# Fitting an antibody to the helix and strand of an AAA-ATPase-like protein

A lysine projects from a strand near the end of the target chain, amid a site rich in acidic side chains. The target is an AAA-ATPase-like domain-containing protein from Bacteroidales, possibly just one domain of it, and the binder is an antibody Fv.

Target sequence: MDCIVETPDYIYIFEFKLDGTADEALRQIEEKGYARPYESDERTLYKIGVSFSSQTGTIDGWKMQG

Starting binder: VH: QVQLKQSGPGLVQPSQSLSITCTVSGFTSTSNEDHWVRQSPGKGLEWLGVIFTDGDTDYNTPFTSRLSINKDNSKSQVFFKMNSLQSNDTAIYYCARTNQSFETVITYWGQGTLVTVSA VL: DILLTQSPVILSVSPGERVSFSCRASQSIFNYLHWYQQRTNGSPRLLIKYASTLADGIPSRFSGSGSGTDFTLSINSVESEDIADYYCQQDYQFPYTFGAGTKLELK

Structure prediction before any mutation:
């Protein structure tokens, strides 16, 4: 699952992983090439991997990369 | 109580292979990463690679051609194999695991396995 | 690869003194910097995660601060059991890297 948020100065690519790790979510952003459409974009791009727990129904971890 | 127990020390001849088994106990979650780190006088602490929840791996570049990490979840074991050892591979090898809840931080460490490669 | 530079190489202090350990990253790693203690013949022990969060079971005399490139571990009153090597480690990106360590010794 991915969500891309674009502002005038920033691009944020979120990937959510159920019962995985934030690192696994970040790897999926790379594998799926979600940042590829923005290679020539001058805005600052952040990738955010988020892990979500089915047990608690909440986010249980995240990691950001620029 | 989380525990990582590594197979015992090894004496290895040059160009031979190293195998270490890490047995993991005391976990209640399956969403963990298993890392391998070695420690030597020459290079200090050096990250070697990781195996993810789904079995995918990522290896530090110098080791990609000779390192293999695998696991057997039914036995709670992680397997480290490195080929073509030379004298500068003499080190203490650790398995290490991330925290179950807010993971990617390496939290639990095995006791270490001293590996000596004869000159 | 992200280089972590620790200074000084050795800290010599008296019991009860405050001591600080420095770690500098070659690029911004936000707060993805963790501190480990390693006693002689021991495995690394997590002290501080995410630059400033005390790990479970770690005495409150340990604290961490910093973000971006400059990070500090502090012990506000050194005890004899704190004699060890101290390492910073980044997990911002692969490959994960460690600093070369700072040795704490008591006078």
């Amino acid at each position: 699952m991915d969500c891309i948020v674009e502002t005038p100065d920033y691009i944020y690519i979120f990937e959510f992983k159920l019962d995985g790790t934030a690192d696994e979510a970040l790897r999926q952003i790379e594998e799926k090439g979600y940042a590829r459409p923005y290679e020539s974009d001058e805005r600052t791009l952040y990738k955010i991997g988020v892990s979500f727990s089915s047990q608690t129904g909440t986010i249980d971890g995240w990691k950001m990369q620029g | 109580q989380v525990q990582l127990k590594q197979s015992g020390p090894g004496l290895v001849q040059p160009s031979q292979s190293l195998s270490i088994t890490c047995t993991v106990s005391g976990f209640t979650s399956t969403s963990n990463e298993d890392h391998w780190v070695r420690q030597s006088p020459g290079k200090g602490l050096e990250w070697l690679g990781v195996i993810f929840t789904d079995g995918d791996t990522d290896y530090n570049t110098p080791f990609t051609s000779r390192l293999s990490i695998n696991k057997d979840n039914s036995k709670s074991q992680v397997f480290f194999k490195m080929n073509s050892l030379q004298s500068n591979d003499t080190a203490i090898y650790y398995c290490a695991r991330t925290n179950q809840s807010f993971e990617t931080v390496i939290t639990y460490w095995g006791q270490g396995t001293l590996v000596t490669v004869s000159a | 690869d992200i280089l972590l530079t620790q200074s000084p190489v050795i800290l010599s202090v008296s019991p009860g003194e405050r001591v600080s350990f420095s770690c500098r990253a070659s690029q911004s790693i936000f707060n993805y910097l963790h501190w480990y203690q390693q006693r002689t013949n021991g495995s690394p022990r997590l002290l501080i995660k995410y630059a400033s969060t005390l790990a479970d079971g770690i005495p409150s005399r340990f604290s961490g601060s910093g973000s971006g490139t400059d990070f500090t571990l502090s012990i506000n009153s050194v005890e004899s059991e704190d004699i060890a090597d101290y390492y910073c480690q980044q997990d911002y990106q692969f490959p994960y890297t460690f600093g070369a360590g700072t040795k704490l010794e008591l006078k």

All structures here are computed, as is every judgment of whether binding rises, falls or holds. Numbering runs sequentially along each chain. Each mutant is built on and compared with the parent, the best design so far.

## The light-chain loops and CDR-H2

Is the effect of light-chain Y92T/F94H on affinity positive, negative or null?

Prediction: Negative. In the parent, Tyr92 lies against target Gln65 and hydrogen-bonds to the Gly66 backbone, while Phe94 rests on target Asp23. The mutant cannot be placed reliably, so a cost from shrinking these aromatic surfaces is only an inference.

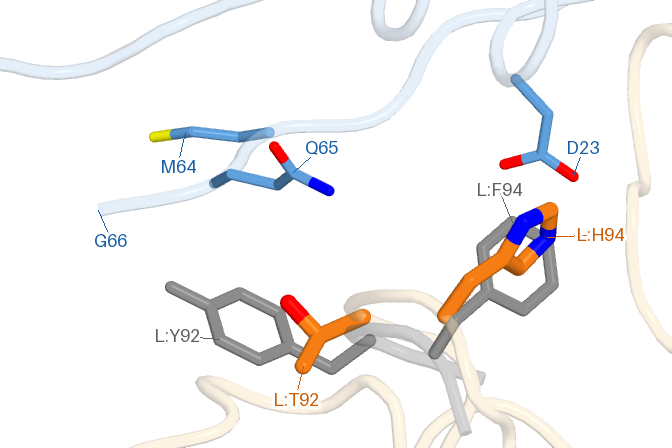
Light-chain Y92T/F94H near target Asp23, Gln65 and Gly66, with old side chains gray, new ones orange and target residues blue. Each close-up shows one of several predicted models, with close polar atoms joined by dashes; a bond that most other predictions lack is treated as absent in the text.

What happens to affinity when heavy-chain D56E and light-chain Y96S are introduced?

Prediction: It falls sharply, and no dependable pose emerges. Asp56 sits near the like charge of target Glu31, and glutamate keeps that charge. Serine is probably too short for Tyr96's hydrogen bonds to target Asp23 and Lys63. Either edit could be responsible.

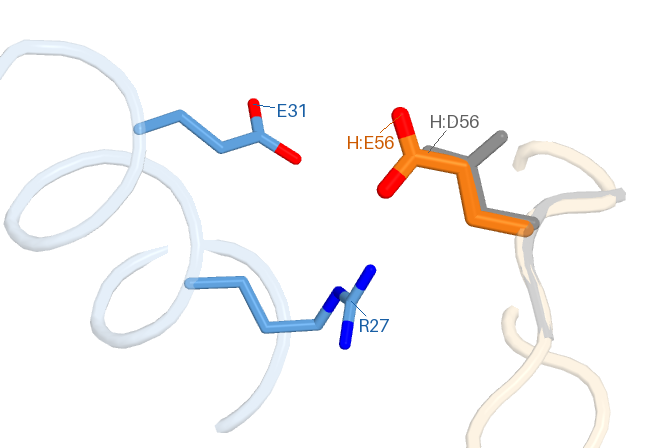
Heavy-chain D56E, laid onto the parent's pose, near target Arg27 and Glu31.

Which better describes light-chain F30L/Q93R: a stronger binder than the parent, or a weaker one?

Prediction: A stronger binder. Phe30 packs against target Tyr46 and Met64, whereas leucine only grazes Met64. Gln93 merely brushes target Gln65, but the longer arginine packs against it and hydrogen-bonds to the Gly66 backbone. That reach plausibly explains the gain, though the edits are not separated. Both are carried into the new parent.

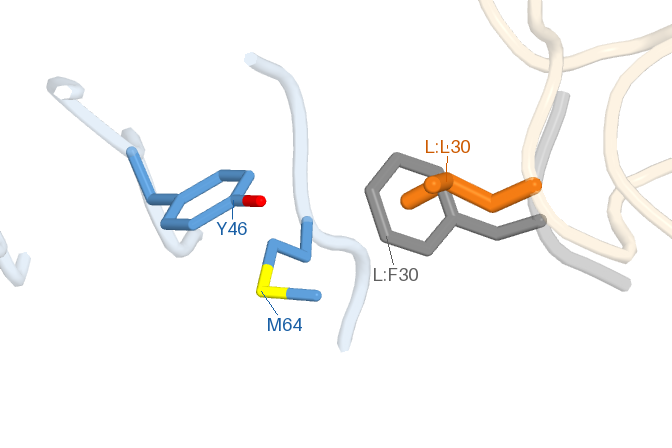
Light-chain F30L beside target Tyr46 and Met64.

## The target's loop and strand

Does heavy-chain T53R/F102V weaken or strengthen the association?

Prediction: It weakens it. Arg53 reaches target Asp19 and keeps the backbone hydrogen bond to Glu24, but loses the one made by threonine's hydroxyl. Val102 trades phenylalanine's packing on target Ile59 for packing and backbone bonding with Asp60. The new contacts apparently fail to repay the old.

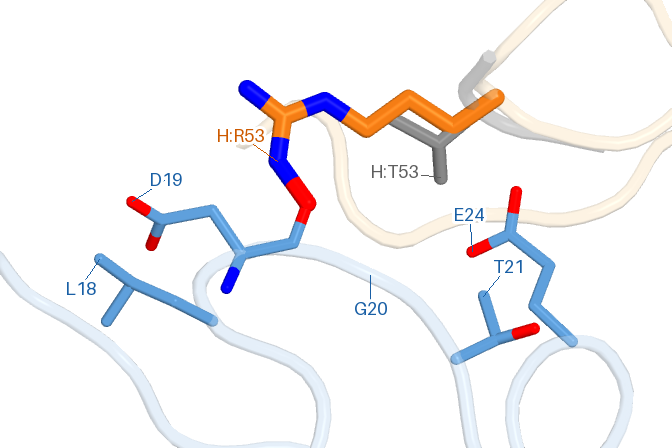
Heavy-chain T53R near target Asp19, Gly20 and Glu24.

Does light-chain Y32N/Y96H bring about stronger binding?

Prediction: No; binding about matches the parent, which stays. Tyr32 packs on target Lys63 and hydrogen-bonds to the Met64 backbone, while asparagine hardly reaches either. His96 gives up tyrosine's bonds to target Asp23 and Lys63. Heavy-chain Thr104 gains packing on Asp23, but the contacts do not really explain why so much loss is tolerated.

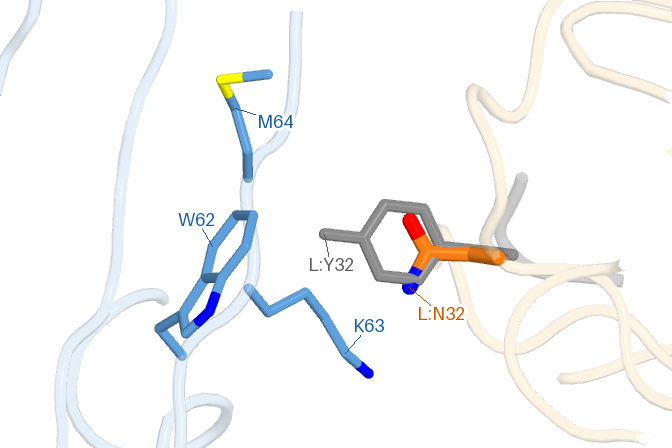
Light-chain Y32N beside target Trp62, Lys63 and Met64.

Would ordering heavy-chain S31V with light-chain Y32W give me a better binder?

Prediction: No, a worse one. Val31 packs along target Asp19 to Thr21 but loses serine's hydrogen bond to the Asp19 backbone. Trp32 keeps tyrosine's contacts and adds target Trp62. Heavy-chain Thr104 gains contacts, yet Thr53 loses its bonds to target Glu24. Extra packing seems a poor exchange for these polar links.

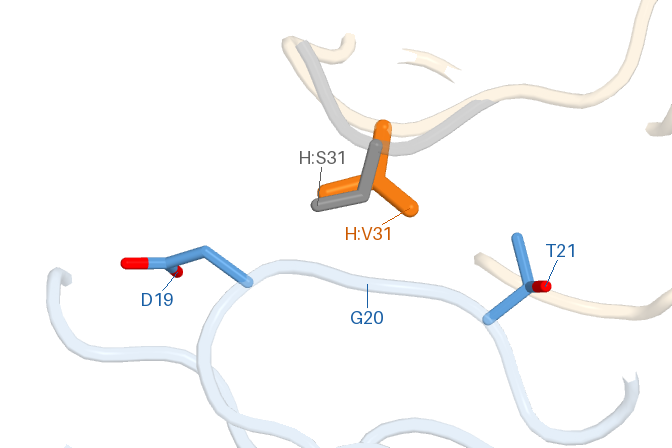
Heavy-chain S31V against target Asp19, Gly20 and Thr21.

## The charged helix and its surroundings

Is the effect of heavy-chain F52Y/T53N positive, negative or null?

Prediction: Strongly negative, with no trustworthy pose. Phe52 lies across target Asp23, Glu24 and Arg27, and Thr53 hydrogen-bonds to Glu24. An added hydroxyl on the ring, or an amide in place of threonine's hydroxyl, may upset this close fit.

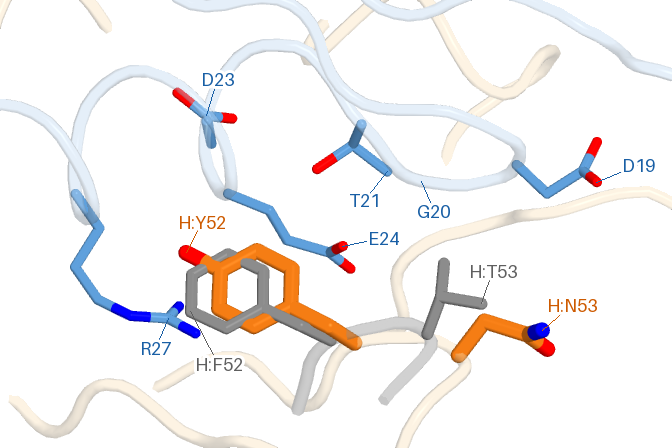
Heavy-chain F52Y/T53N, laid onto the parent's pose, near target Asp23, Glu24 and Arg27.

What happens to affinity with heavy-chain T53Y/S101K?

Prediction: It drops steeply, and the binding geometry becomes uncertain. A bulky ring replaces the threonine bonded to target Glu24. Ser101 only skims target Asp60 and Gly61, and although lysine might seem a natural partner for Asp60, there may be no room for it.

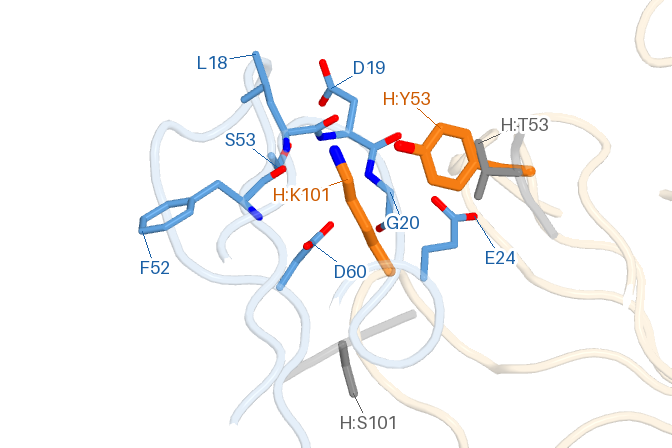
Heavy-chain T53Y/S101K, laid onto the parent's pose, near target Asp19, Glu24 and Asp60.

Is heavy-chain S31G with light-chain Y92I a stronger binder or a weaker one?

Prediction: A weaker one. Gly31 loses serine's bond to the target Asp19 backbone and its packing on Gly20. Ile92 preserves the contacts with target Gln65 but not the bond to Gly66. Both edits remove a hydroxyl, and gains at heavy-chain Thr104 and light-chain Leu30 apparently do not compensate.

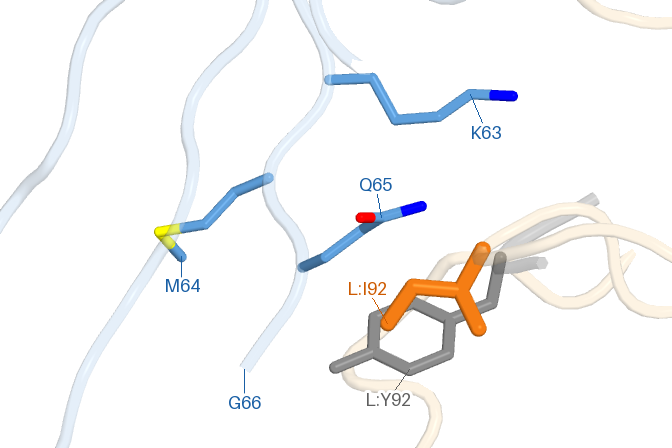
Light-chain Y92I beside target Lys63, Gln65 and Gly66.

Does heavy-chain F52Y with light-chain R93T weaken or strengthen the association?

Prediction: It weakens it greatly. Tyr52 covers the same helix residues as phenylalanine. Thr93 loses arginine's bond to target Gly66 and most of its contact with Gln65. Light-chain Phe94 also leaves target Asp23, while Leu30 and Tyr32 gain packing on Met64. This fits a useful role for Arg93, but both mutants containing F52Y fare badly, so that edit remains suspect too.

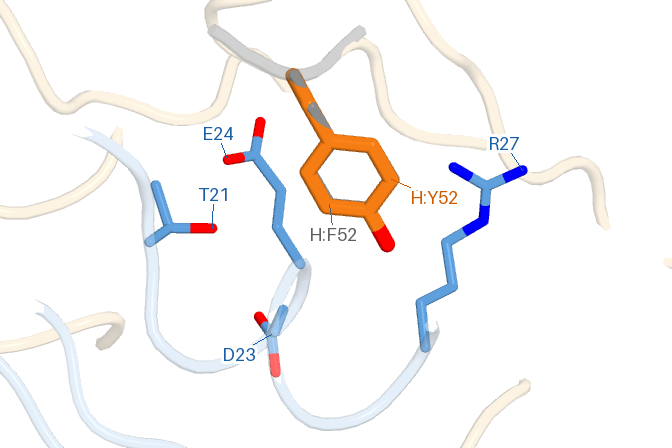
Heavy-chain F52Y over target Asp23, Glu24 and Arg27.

Does heavy-chain S101P/F102M bring about stronger binding?

Prediction: No, binding weakens markedly and no clear pose is found. Ser101 sits lightly by target Asp60 and Gly61, and Phe102 packs on Ile59. Proline restricts the backbone and removes its NH, while methionine swaps a flat ring for a flexible chain. Either could unsettle CDR-H3.

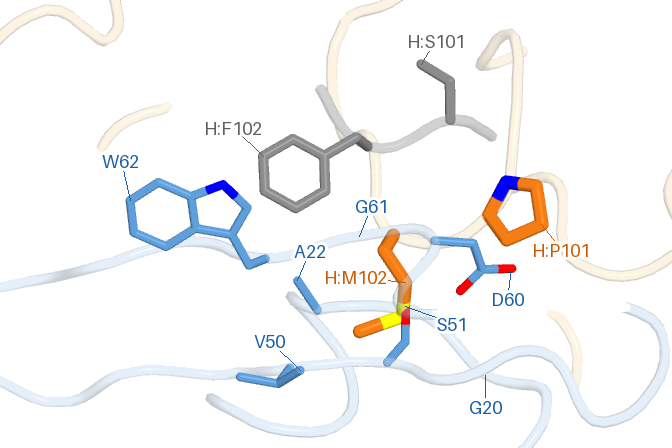
Heavy-chain S101P/F102M, laid onto the parent's pose, near target Asp60, Gly61 and Trp62.

Would ordering heavy-chain D54Y with light-chain Y32N give me a better binder?

Prediction: No, a much worse one, without a credible pose. Asp54 lies near the like charge of target Glu24 but also forms a salt bridge with Arg27, which tyrosine cannot do. Y32N again removes the ring from target Lys63. Since it was tolerated alongside Y96H, suspicion leans toward D54Y.

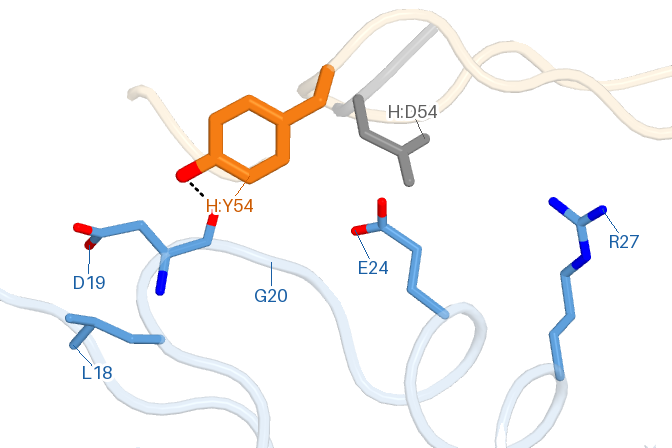
Heavy-chain D54Y near target Glu24 and Arg27.

## CDR-L3 along the target's tail

Is the effect of light-chain D91G/Y92H positive, negative or null?

Prediction: Strongly negative, and the placement is unresolved. Asp91 bonds to target Lys63 through its backbone. Glycine could do so too, but it removes a complementary charge and may loosen the loop. Histidine may also fall short of Tyr92's reach to target Gly66.

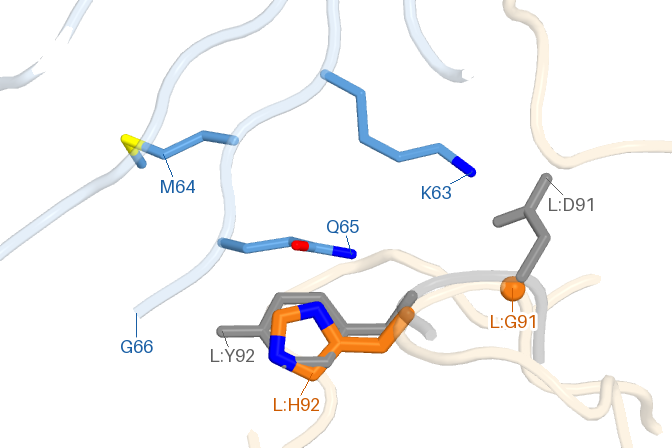
Light-chain D91G/Y92H, laid onto the parent's pose, near target Lys63, Gln65 and Gly66.

What happens to affinity with heavy-chain S101N and light-chain Y92P?

Prediction: It falls. Asn101, like serine, makes only glancing contact with target Asp60. Pro92 loses tyrosine's hold on target Gln65 and Gly66, and heavy-chain Ser31 loses its bond to Asp19. Light-chain Asp91 gains a salt bridge to target Lys63 and packing on Met64 increases, seemingly without covering the losses.

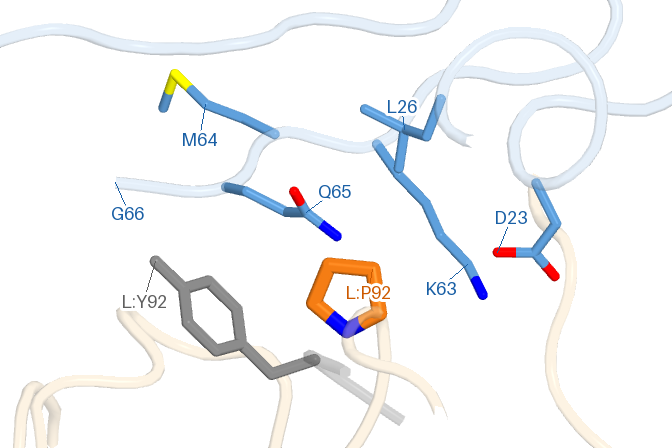
Light-chain Y92P near target Lys63, Met64, Gln65 and Gly66.

Is light-chain Y92L/R93L a stronger binder or a weaker one?

Prediction: A far weaker one, with no settled pose. Tyr92 and Arg93 both pack on target Gln65 and hydrogen-bond to the Gly66 backbone. Leucine side chains cannot hydrogen-bond, so they are probably a poor match for this polar tail.

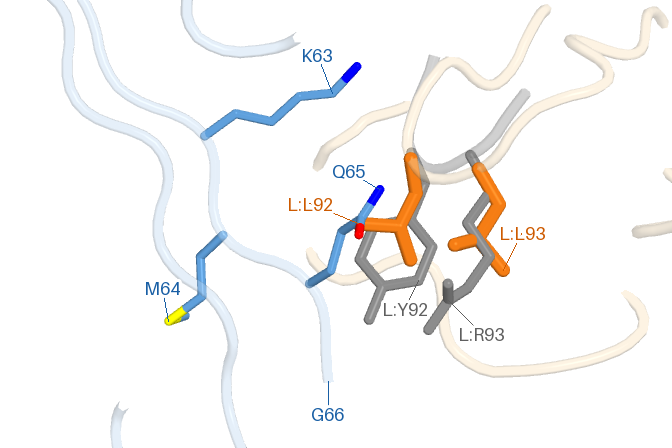
Light-chain Y92L/R93L beside target Gln65 and Gly66.

## CDR-H3 and the neighbouring loops

Does heavy-chain E103F with light-chain Y96H weaken or strengthen the association?

Prediction: It strengthens it greatly. Position 103 makes no lasting target contact as either residue, and His96 drops tyrosine's bonds to target Asp23 and Lys63. The gains appear elsewhere: heavy-chain Ser101 pairs backbone to backbone with target Asp60 and Gly61, and Ser31 bonds to the Gly20 backbone.

Removing a negative charge near an acidic surface, or reshaping CDR-H3, may let the loop settle against the strand. Y96H brought no gain alongside Y32N, which hints at E103F or the combination without isolating either. Both edits pass into the new parent.

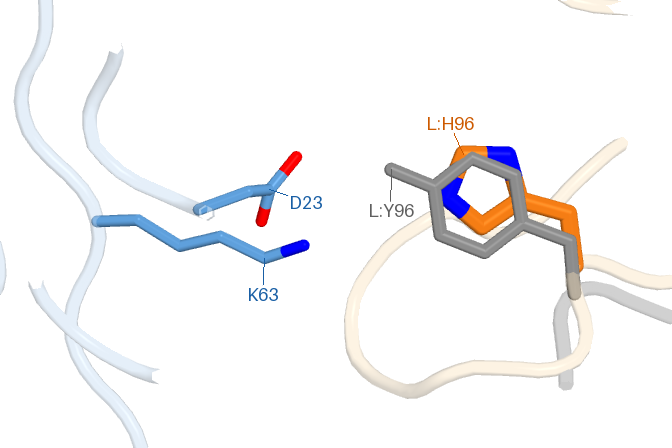
Light-chain Y96H near target Asp23 and Lys63.

Does heavy-chain F52P with light-chain Y92A bring about stronger binding?

Prediction: No, binding weakens severely and the mutant has no reliable placement. The edits remove the ring lying on target Asp23, Glu24 and Arg27 and the ring lying on Gln65. Both sides of the interface probably lose support.

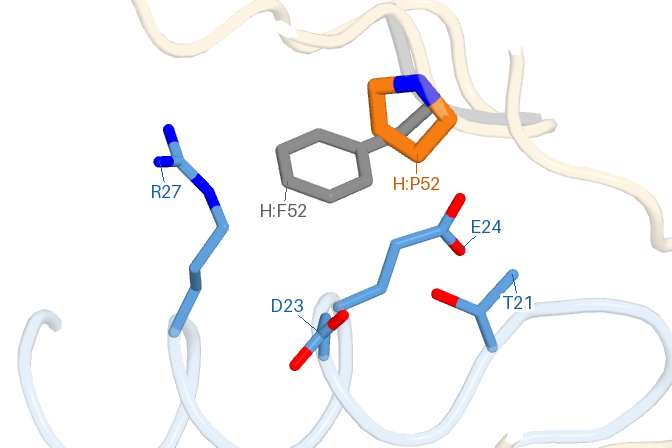
Heavy-chain F52P, laid onto the parent's pose, near target Asp23, Glu24 and Arg27.

Would ordering heavy-chain S101L with light-chain Y92R give me a better binder?

Prediction: No, a much worse one, again lacking a convincing pose. Leucine may crowd the backbone pairing that Ser101 now makes with target Asp60 and Gly61. Arginine can donate hydrogen bonds, but may not reproduce Tyr92's fit against target Gln65 and Gly66.

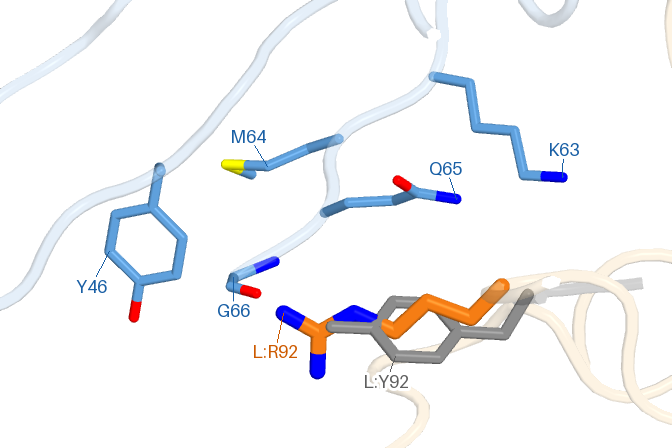
Light-chain Y92R near target Lys63, Gln65 and Gly66.

## What this target wants

The best design carries heavy-chain E103F and light-chain F30L/Q93R/Y96H. It is predicted to bind far better than the start, with moderate confidence in the modelled interface.

Final binder: VH: QVQLKQSGPGLVQPSQSLSITCTVSGFTSTSNEDHWVRQSPGKGLEWLGVIFTDGDTDYNTPFTSRLSINKDNSKSQVFFKMNSLQSNDTAIYYCARTNQSFFTVITYWGQGTLVTVSA VL: DILLTQSPVILSVSPGERVSFSCRASQSILNYLHWYQQRTNGSPRLLIKYASTLADGIPSRFSGSGSGTDFTLSINSVESEDIADYYCQQDYRFPHTFGAGTKLELK

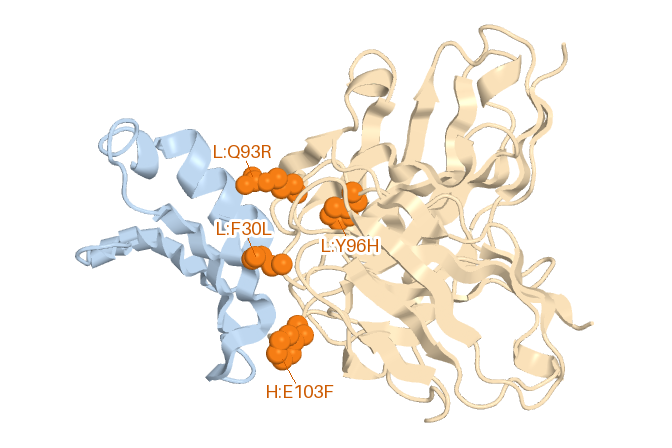
The final complex, with the target pale blue, the binder pale orange and side chains that differ from the start as orange spheres.

Because every mutant pairs edits, preferences at single positions remain inferences. On the heavy chain, the predictions favor Phe52 across the target helix and small hydroxyl side chains at 31 and 53, bonding to the Asp19–Gly20 backbone and to Glu24. They favor keeping Asp54 and Asp56 near target Arg27, with Asp56 forming the salt bridge in the final model. At the strand, they favor a small Ser101 pairing with target Asp60 and Gly61, Phe102 on Ile59 and Trp62, and an uncharged Phe103 behind them.

On the light chain, the predictions favor Asp91 by target Lys63, Phe94 on Asp23, and Tyr92 and Arg93 reaching the Gly66 backbone. Positions 30, 32 and 96 look more forgiving, depending on the accompanying edit.

They disfavor replacing light-chain Tyr92, adding bulk at heavy-chain 53 or 101, putting proline into the contact loops, and trading hydrogen bonds for hydrophobic packing along the target's loop and tail.